Engineer: The target is a DUF3019 domain-containing protein from Paraglaciecola: MFFKRQLIGMFLLFYGVSLSSNAQQELIGESSLLVQPNKCVALNQGRDCFAKIMVSWRQSTENDYCLFVKVVERPPLLIKCWDSVNQAQWEYEFQSAMDGHFILMEKSSDKVLASATIQVSWLYKANTRKRRWRLF

The starting design is an 84-residue minibinder: DEIEEFLERLLRRMQSSGISVEITIDVVKRVHALMEFARENAGSEEGRRIARRRMRRLLRRVRRVLRNPEIIEMIRNFLEYVIQ

Where do they meet?

Analyst: Binder helix 1 lies along the target's C40, V41, L43, R47, F50 and K52, while helix 2 meets its K39, V41, L123 and Y124. All structures and outcomes here are computed, not measured.

Engineer: The first round is E40D, in binder helix 2, where the glutamate has no lasting target contact. What happens?

Analyst: Predicted affinity is higher, so this becomes the parent sequence. The aspartate makes no contact either, and binder V21 loses the target's V41. The contacts don't explain the gain.

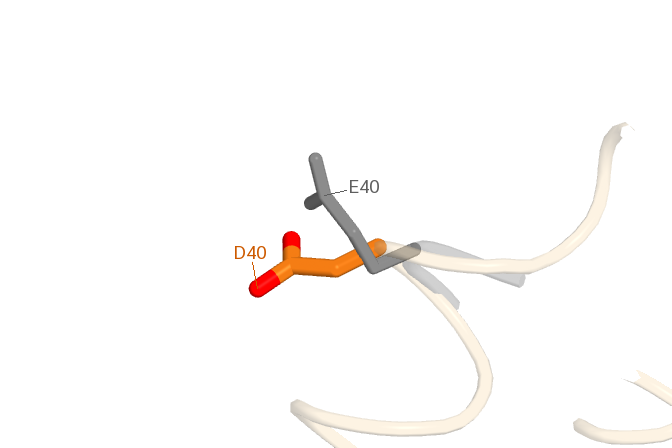
E40D, with no target residue near enough to draw; close-ups show old side chains in gray, new ones in orange and target residues in blue. In every panel, a dashed line is a polar contact in that particular model; the text goes by what most predictions agree on, which may be fewer bonds.

Engineer: Next is S16T in helix 1. The serine only grazes the target's K52.

Analyst: It is predicted to be advantageous and is kept. Threonine rests against the target's F50 and A51, probably helped by its extra methyl group. Binder Q15 gains a backbone-to-backbone hydrogen bond with K52, and binder V21 recovers its contact with V41.

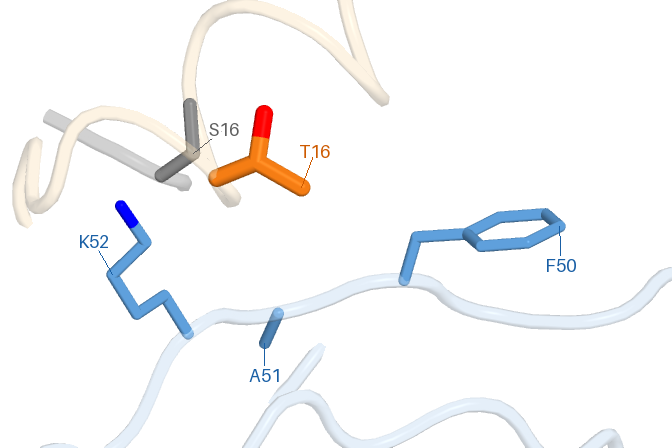
S16T beside target F50, A51 and K52.

Engineer: What about Q15M? Besides that bond, the glutamine contacts the target's C40, V41 and A51 and hydrogen-bonds to the V41 backbone.

Analyst: Predicted affinity is far lower, so Q15 stays. Methionine touches only V41, both hydrogen bonds vanish, and binder L11 trades the target's L123 for V41. The glutamine amide likely anchors the helix to the strand backbone, which a thioether cannot do.

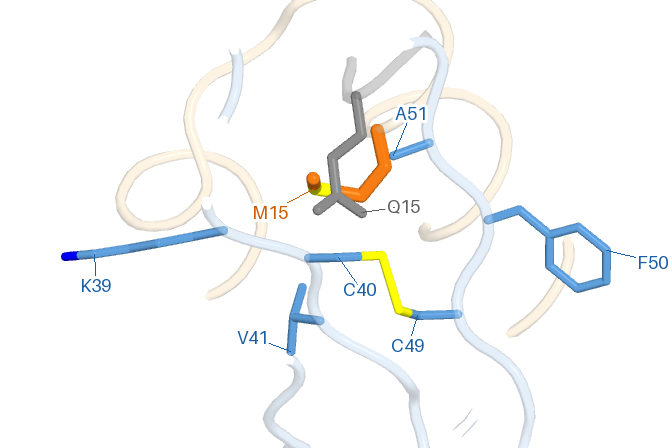
Q15M near target C40, V41, F50 and A51.

Engineer: In helix 2, I25 sits against the target's V41 and L123. How does I25V fare?

Analyst: It is predicted to be tolerated, without a gain, so the parent sequence stands. Valine reaches both residues, suggesting that this hydrophobic patch can do without isoleucine's extra carbon.

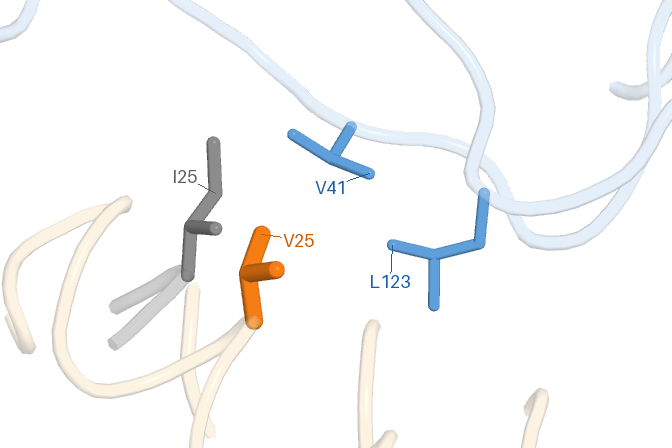
I25V with target V41 and L123.

Engineer: And V21Y, in the same helix? The valine touches the target's K39 and V41.

Analyst: Predicted affinity is about the same, and valine stays. Tyrosine adds a contact with the target's C40 and a hydrogen bond to its S121, while binder K29 reaches L123. There seems to be room for a ring, but the extra contacts bring no net benefit.

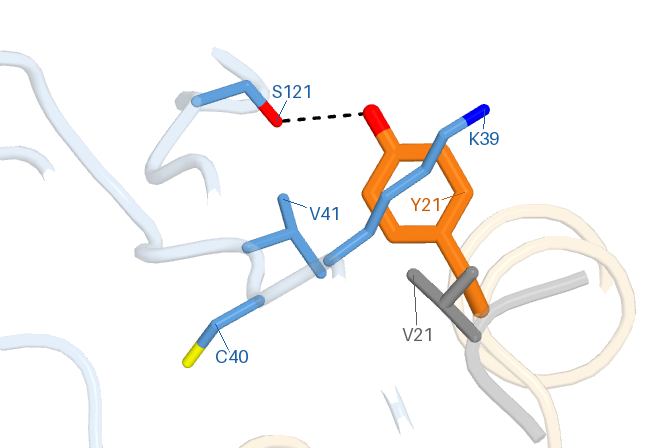
V21Y among target K39, C40, V41 and S121.

Engineer: E8 in helix 1 lies against the target's L43 and R47, forming a salt bridge with the arginine. What does E8A do?

Analyst: The mutation is predicted to be advantageous and joins the parent sequence. Alanine only brushes those residues, binder E5 takes over the salt bridge, and binder L11 loses the target's L123. Alanine's small size and preference for helices may help, though the contacts leave the cause open.

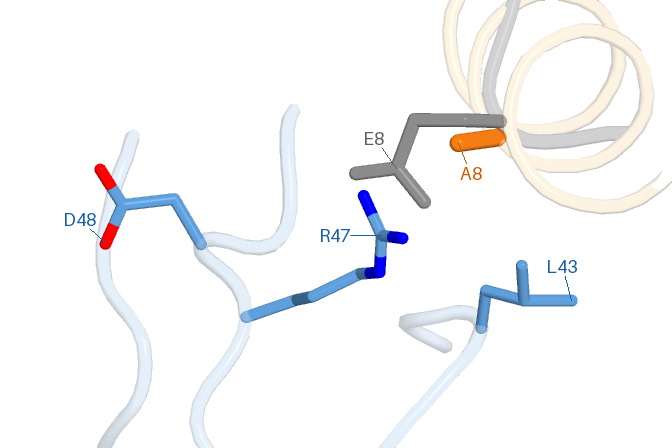
E8A near target L43, R47 and D48.

Engineer: Now V62A, in helix 3, where the valine doesn't engage the target.

Analyst: Predicted affinity is essentially unchanged, and the mutation is dropped. Alanine is also clear of the target, so the interface presumably feels little difference.

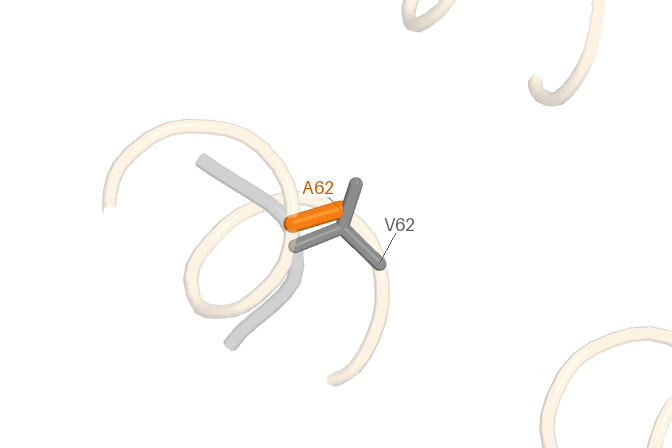
V62A, with no target residue close enough to show.

Engineer: I19 is in a binder loop, with no persistent target contact. What comes of I19V?

Analyst: It is predicted to be tolerated but isn't adopted. Valine makes no contact either, and probably fills much the same role within the binder.

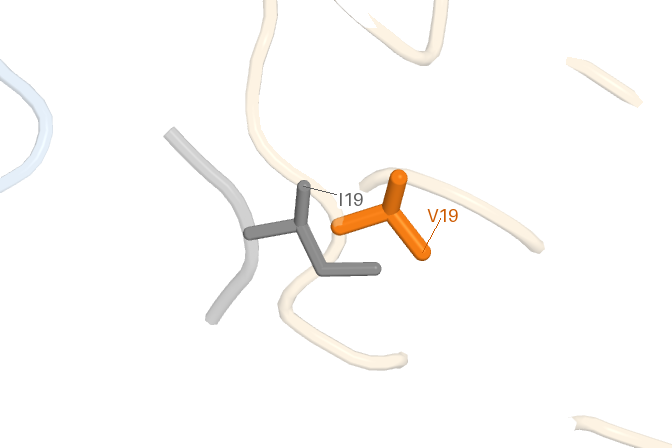
I19V, with no target residue within drawing range.

Engineer: This round combines I3G, T16N, I25V and M35I. Binder I3 and M35 have no regular target partners, T16 touches the target's F50 and A51, and I25 its V41 and L123.

Analyst: The set is predicted to be severely damaging and is discarded. N16 hydrogen-bonds to the target's K52 backbone but gives up F50 and A51, and binder Q15 loses A51 and its own bond to K52. Binder E4 leaves the target's L43 and bonds to N127. V25 keeps its partners, while G3 and I35 have none.

Lost packing at 16 is a plausible cause, but glycine could also weaken helix 1. No single mutation can be blamed, though I25V alone looks harmless.

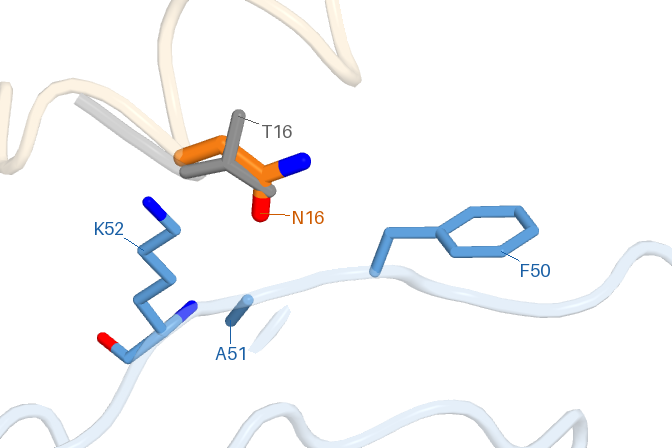
T16N beside target F50, A51 and K52.

Engineer: What about Q15L? The glutamine still has its two hydrogen bonds and its contacts with the target's C40, V41 and A51.

Analyst: Predicted affinity falls sharply, and glutamine is retained. Leucine touches only V41 and makes neither bond, while binder E4 exchanges the target's L43 for a hydrogen bond to N44. Two differently shaped nonpolar residues now give the same result, which points to a need for the amide.

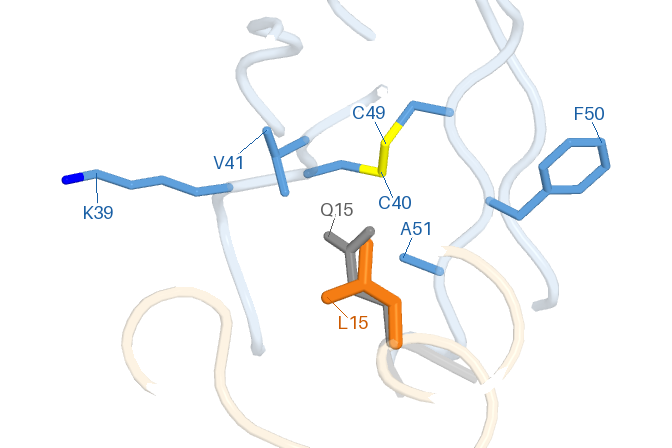
Q15L near target C40, V41, F50 and A51.

Engineer: R12 in helix 1 leans on the target's F50. How does R12K compare?

Analyst: Predicted affinity holds about level, so arginine remains. Lysine keeps the contact, probably because it also offers the ring a long, flexible chain with a positive tip.

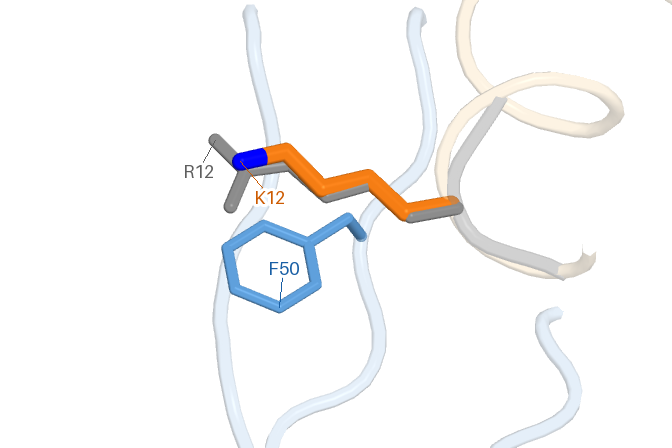
R12K against target F50.

Engineer: Then E5H, in helix 1, where the glutamate forms the salt bridge with the target's R47.

Analyst: It is predicted to be tolerated, leaving the parent sequence as it is. Histidine has no lasting contact, and binder E4 loses the target's L43. The E5 bridge therefore seems dispensable, and is unlikely to explain the E8A gain by itself.

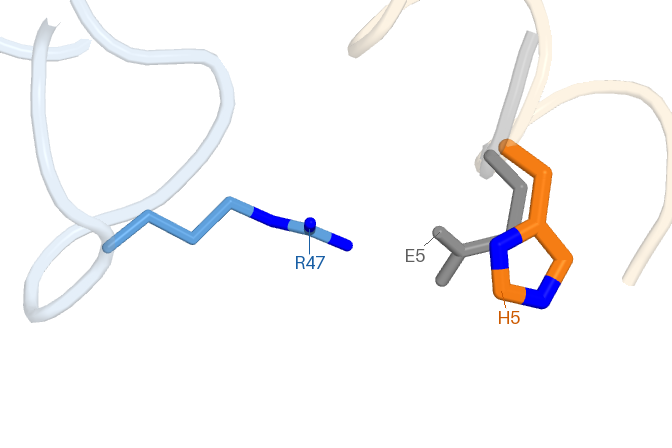
E5H near target R47.

Engineer: And R12W, replacing the arginine that lies on the target's F50?

Analyst: Predicted affinity is lower, so it is set aside. Tryptophan still touches F50, and the contacts alone don't account for the drop. Since lysine is tolerated, positive charge or flexibility may matter more here than a large ring.

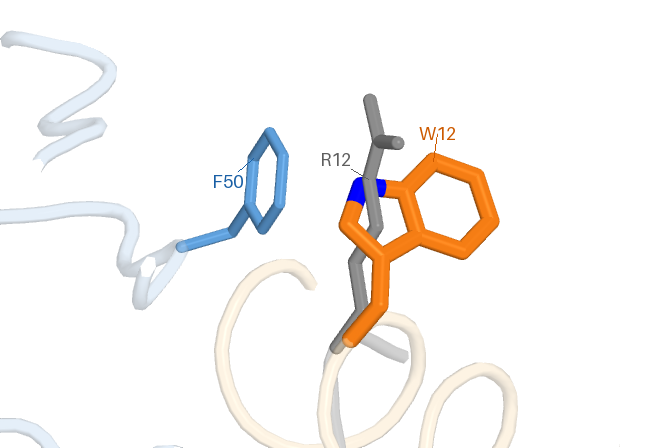
R12W against target F50.

Engineer: What does I25F do, where isoleucine meets the target's V41 and L123?

Analyst: It is predicted to be strongly damaging and is not kept. Phenylalanine holds L123 but loses V41. Binder K29 gains L123, and binder Q15 loses its backbone bond to the target's K52. The ring is probably too bulky for a spot that suits isoleucine or valine, and shifts the binder.

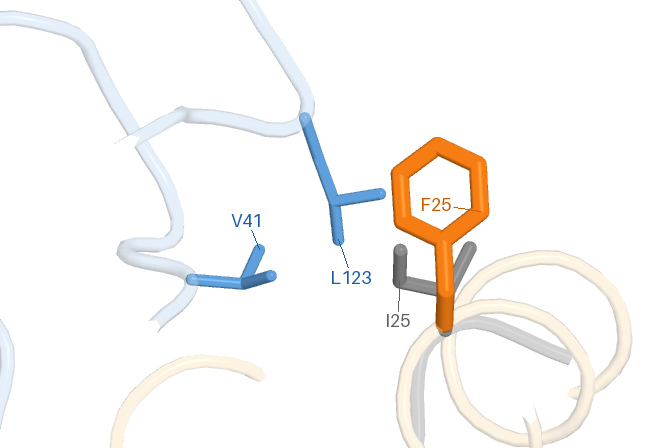
I25F with target V41 and L123.

Engineer: Next come T16M, I25V, H32F and E36D together. T16 contacts the target's F50 and A51, and I25 its V41 and L123. In helix 2, H32 touches and hydrogen-bonds to the target's Y124, while E36 currently has no stable partner.

Analyst: Predicted affinity is higher, and all four enter the parent sequence. M16 keeps F50 and A51 and extends to the target's E93. F32 lies against Y124 without the hydrogen bond, V25 keeps both partners, D36 has none, and binder L11 regains L123. More nonpolar surface at 16 and 32 may be responsible, but neither mutation is tested alone.

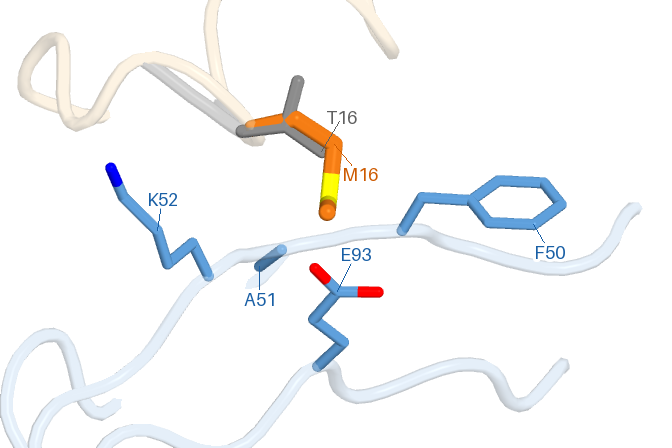
T16M among target F50, A51, K52 and E93.

Engineer: How about D1S, at the binder's N-terminus, where the aspartate has no settled target contact?

Analyst: Predicted affinity hardly moves, so aspartate stays. Serine just skims the target's R129, and binder E4 loses its salt bridge to R47, another hint that individual bridges there matter little.

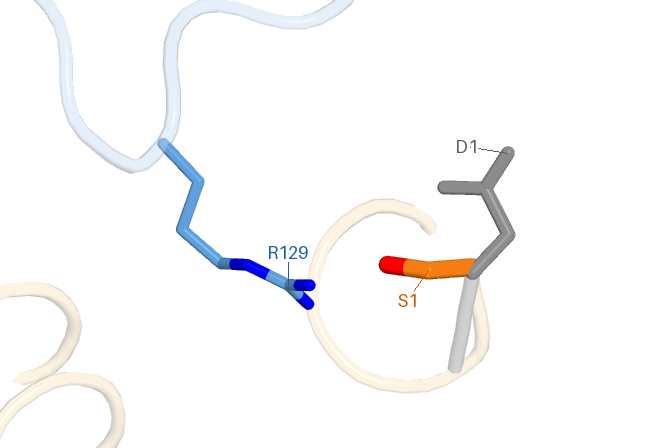
D1S near target R129, with the old binder overlaid on the new pose.

Engineer: Consider A8W, L11W, S17Q and K29I together. In helix 1, L11 contacts the target's A42, L43 and L123, A8 grazes its L43 and R47, and S17 grazes its K52. In helix 2, K29 lightly touches the target's L123 and Y124.

Analyst: The combination is predicted to be heavily damaging and is rejected. The complex has no reliable modelled arrangement, so new contacts can't be assigned. Two tryptophans might crowd the area around the target's L43, but the four effects can't be separated.

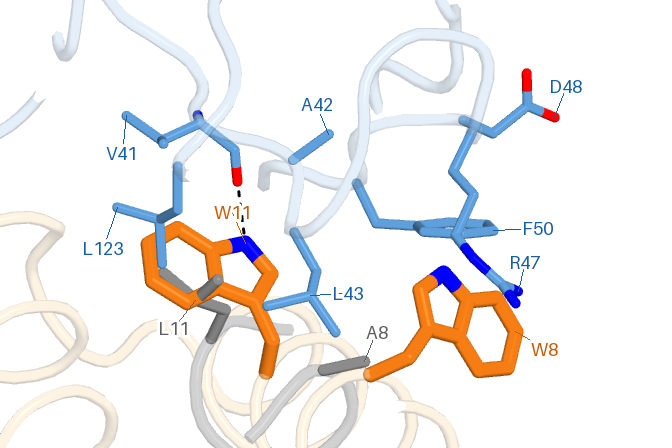
L11W and A8W near target A42, L43, R47 and L123.

Engineer: Which design is best overall?

Analyst: The one from round 15, carrying E8A, S16M, I25V, H32F, E36D and E40D. Its predicted affinity is far higher than the starting design's, and its interface is modelled with confidence: DEIEEFLARLLRRMQMSGISVEITVDVVKRVFALMDFARDNAGSEEGRRIARRRMRRLLRRVRRVLRNPEIIEMIRNFLEYVIQ

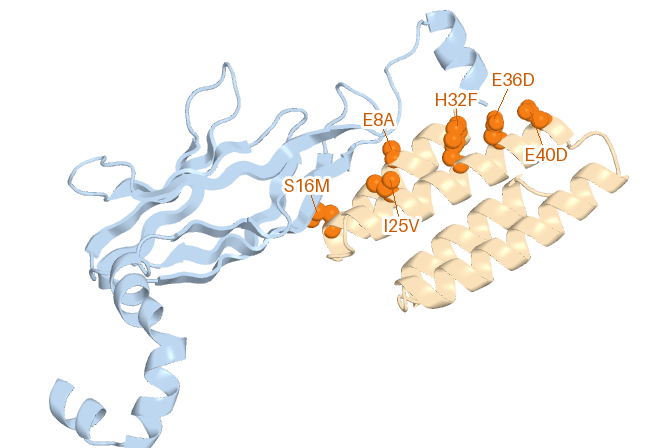
The final complex, with the target in pale blue, the binder in pale orange and side chains that differ from the start as orange spheres.

Engineer: So what does this target want from a binder?

Analyst: The predictions favor glutamine at binder position 15, hydrogen-bonded to the target's V41 backbone, with a main-chain bond to K52. Around it they favor aliphatic side chains: L7 and L11 against the target's L43, and L11, V28 and valine or isoleucine at 25 against its L123.

The target's F50 suits arginine or lysine at binder position 12 and some nonpolar surface at 16, from threonine or, within a combination, methionine. Alanine is preferred to glutamate at 8, and position 21 accepts valine or tyrosine. Binder F32 meets the target's Y124 and binder R39 its F136, though their individual worth is unknown.

The predictions disfavor methionine or leucine at 15, phenylalanine at 25 and tryptophan at 12. Asparagine at 16 and tryptophans at 8 and 11 also call for caution, although that evidence comes only from combined mutations.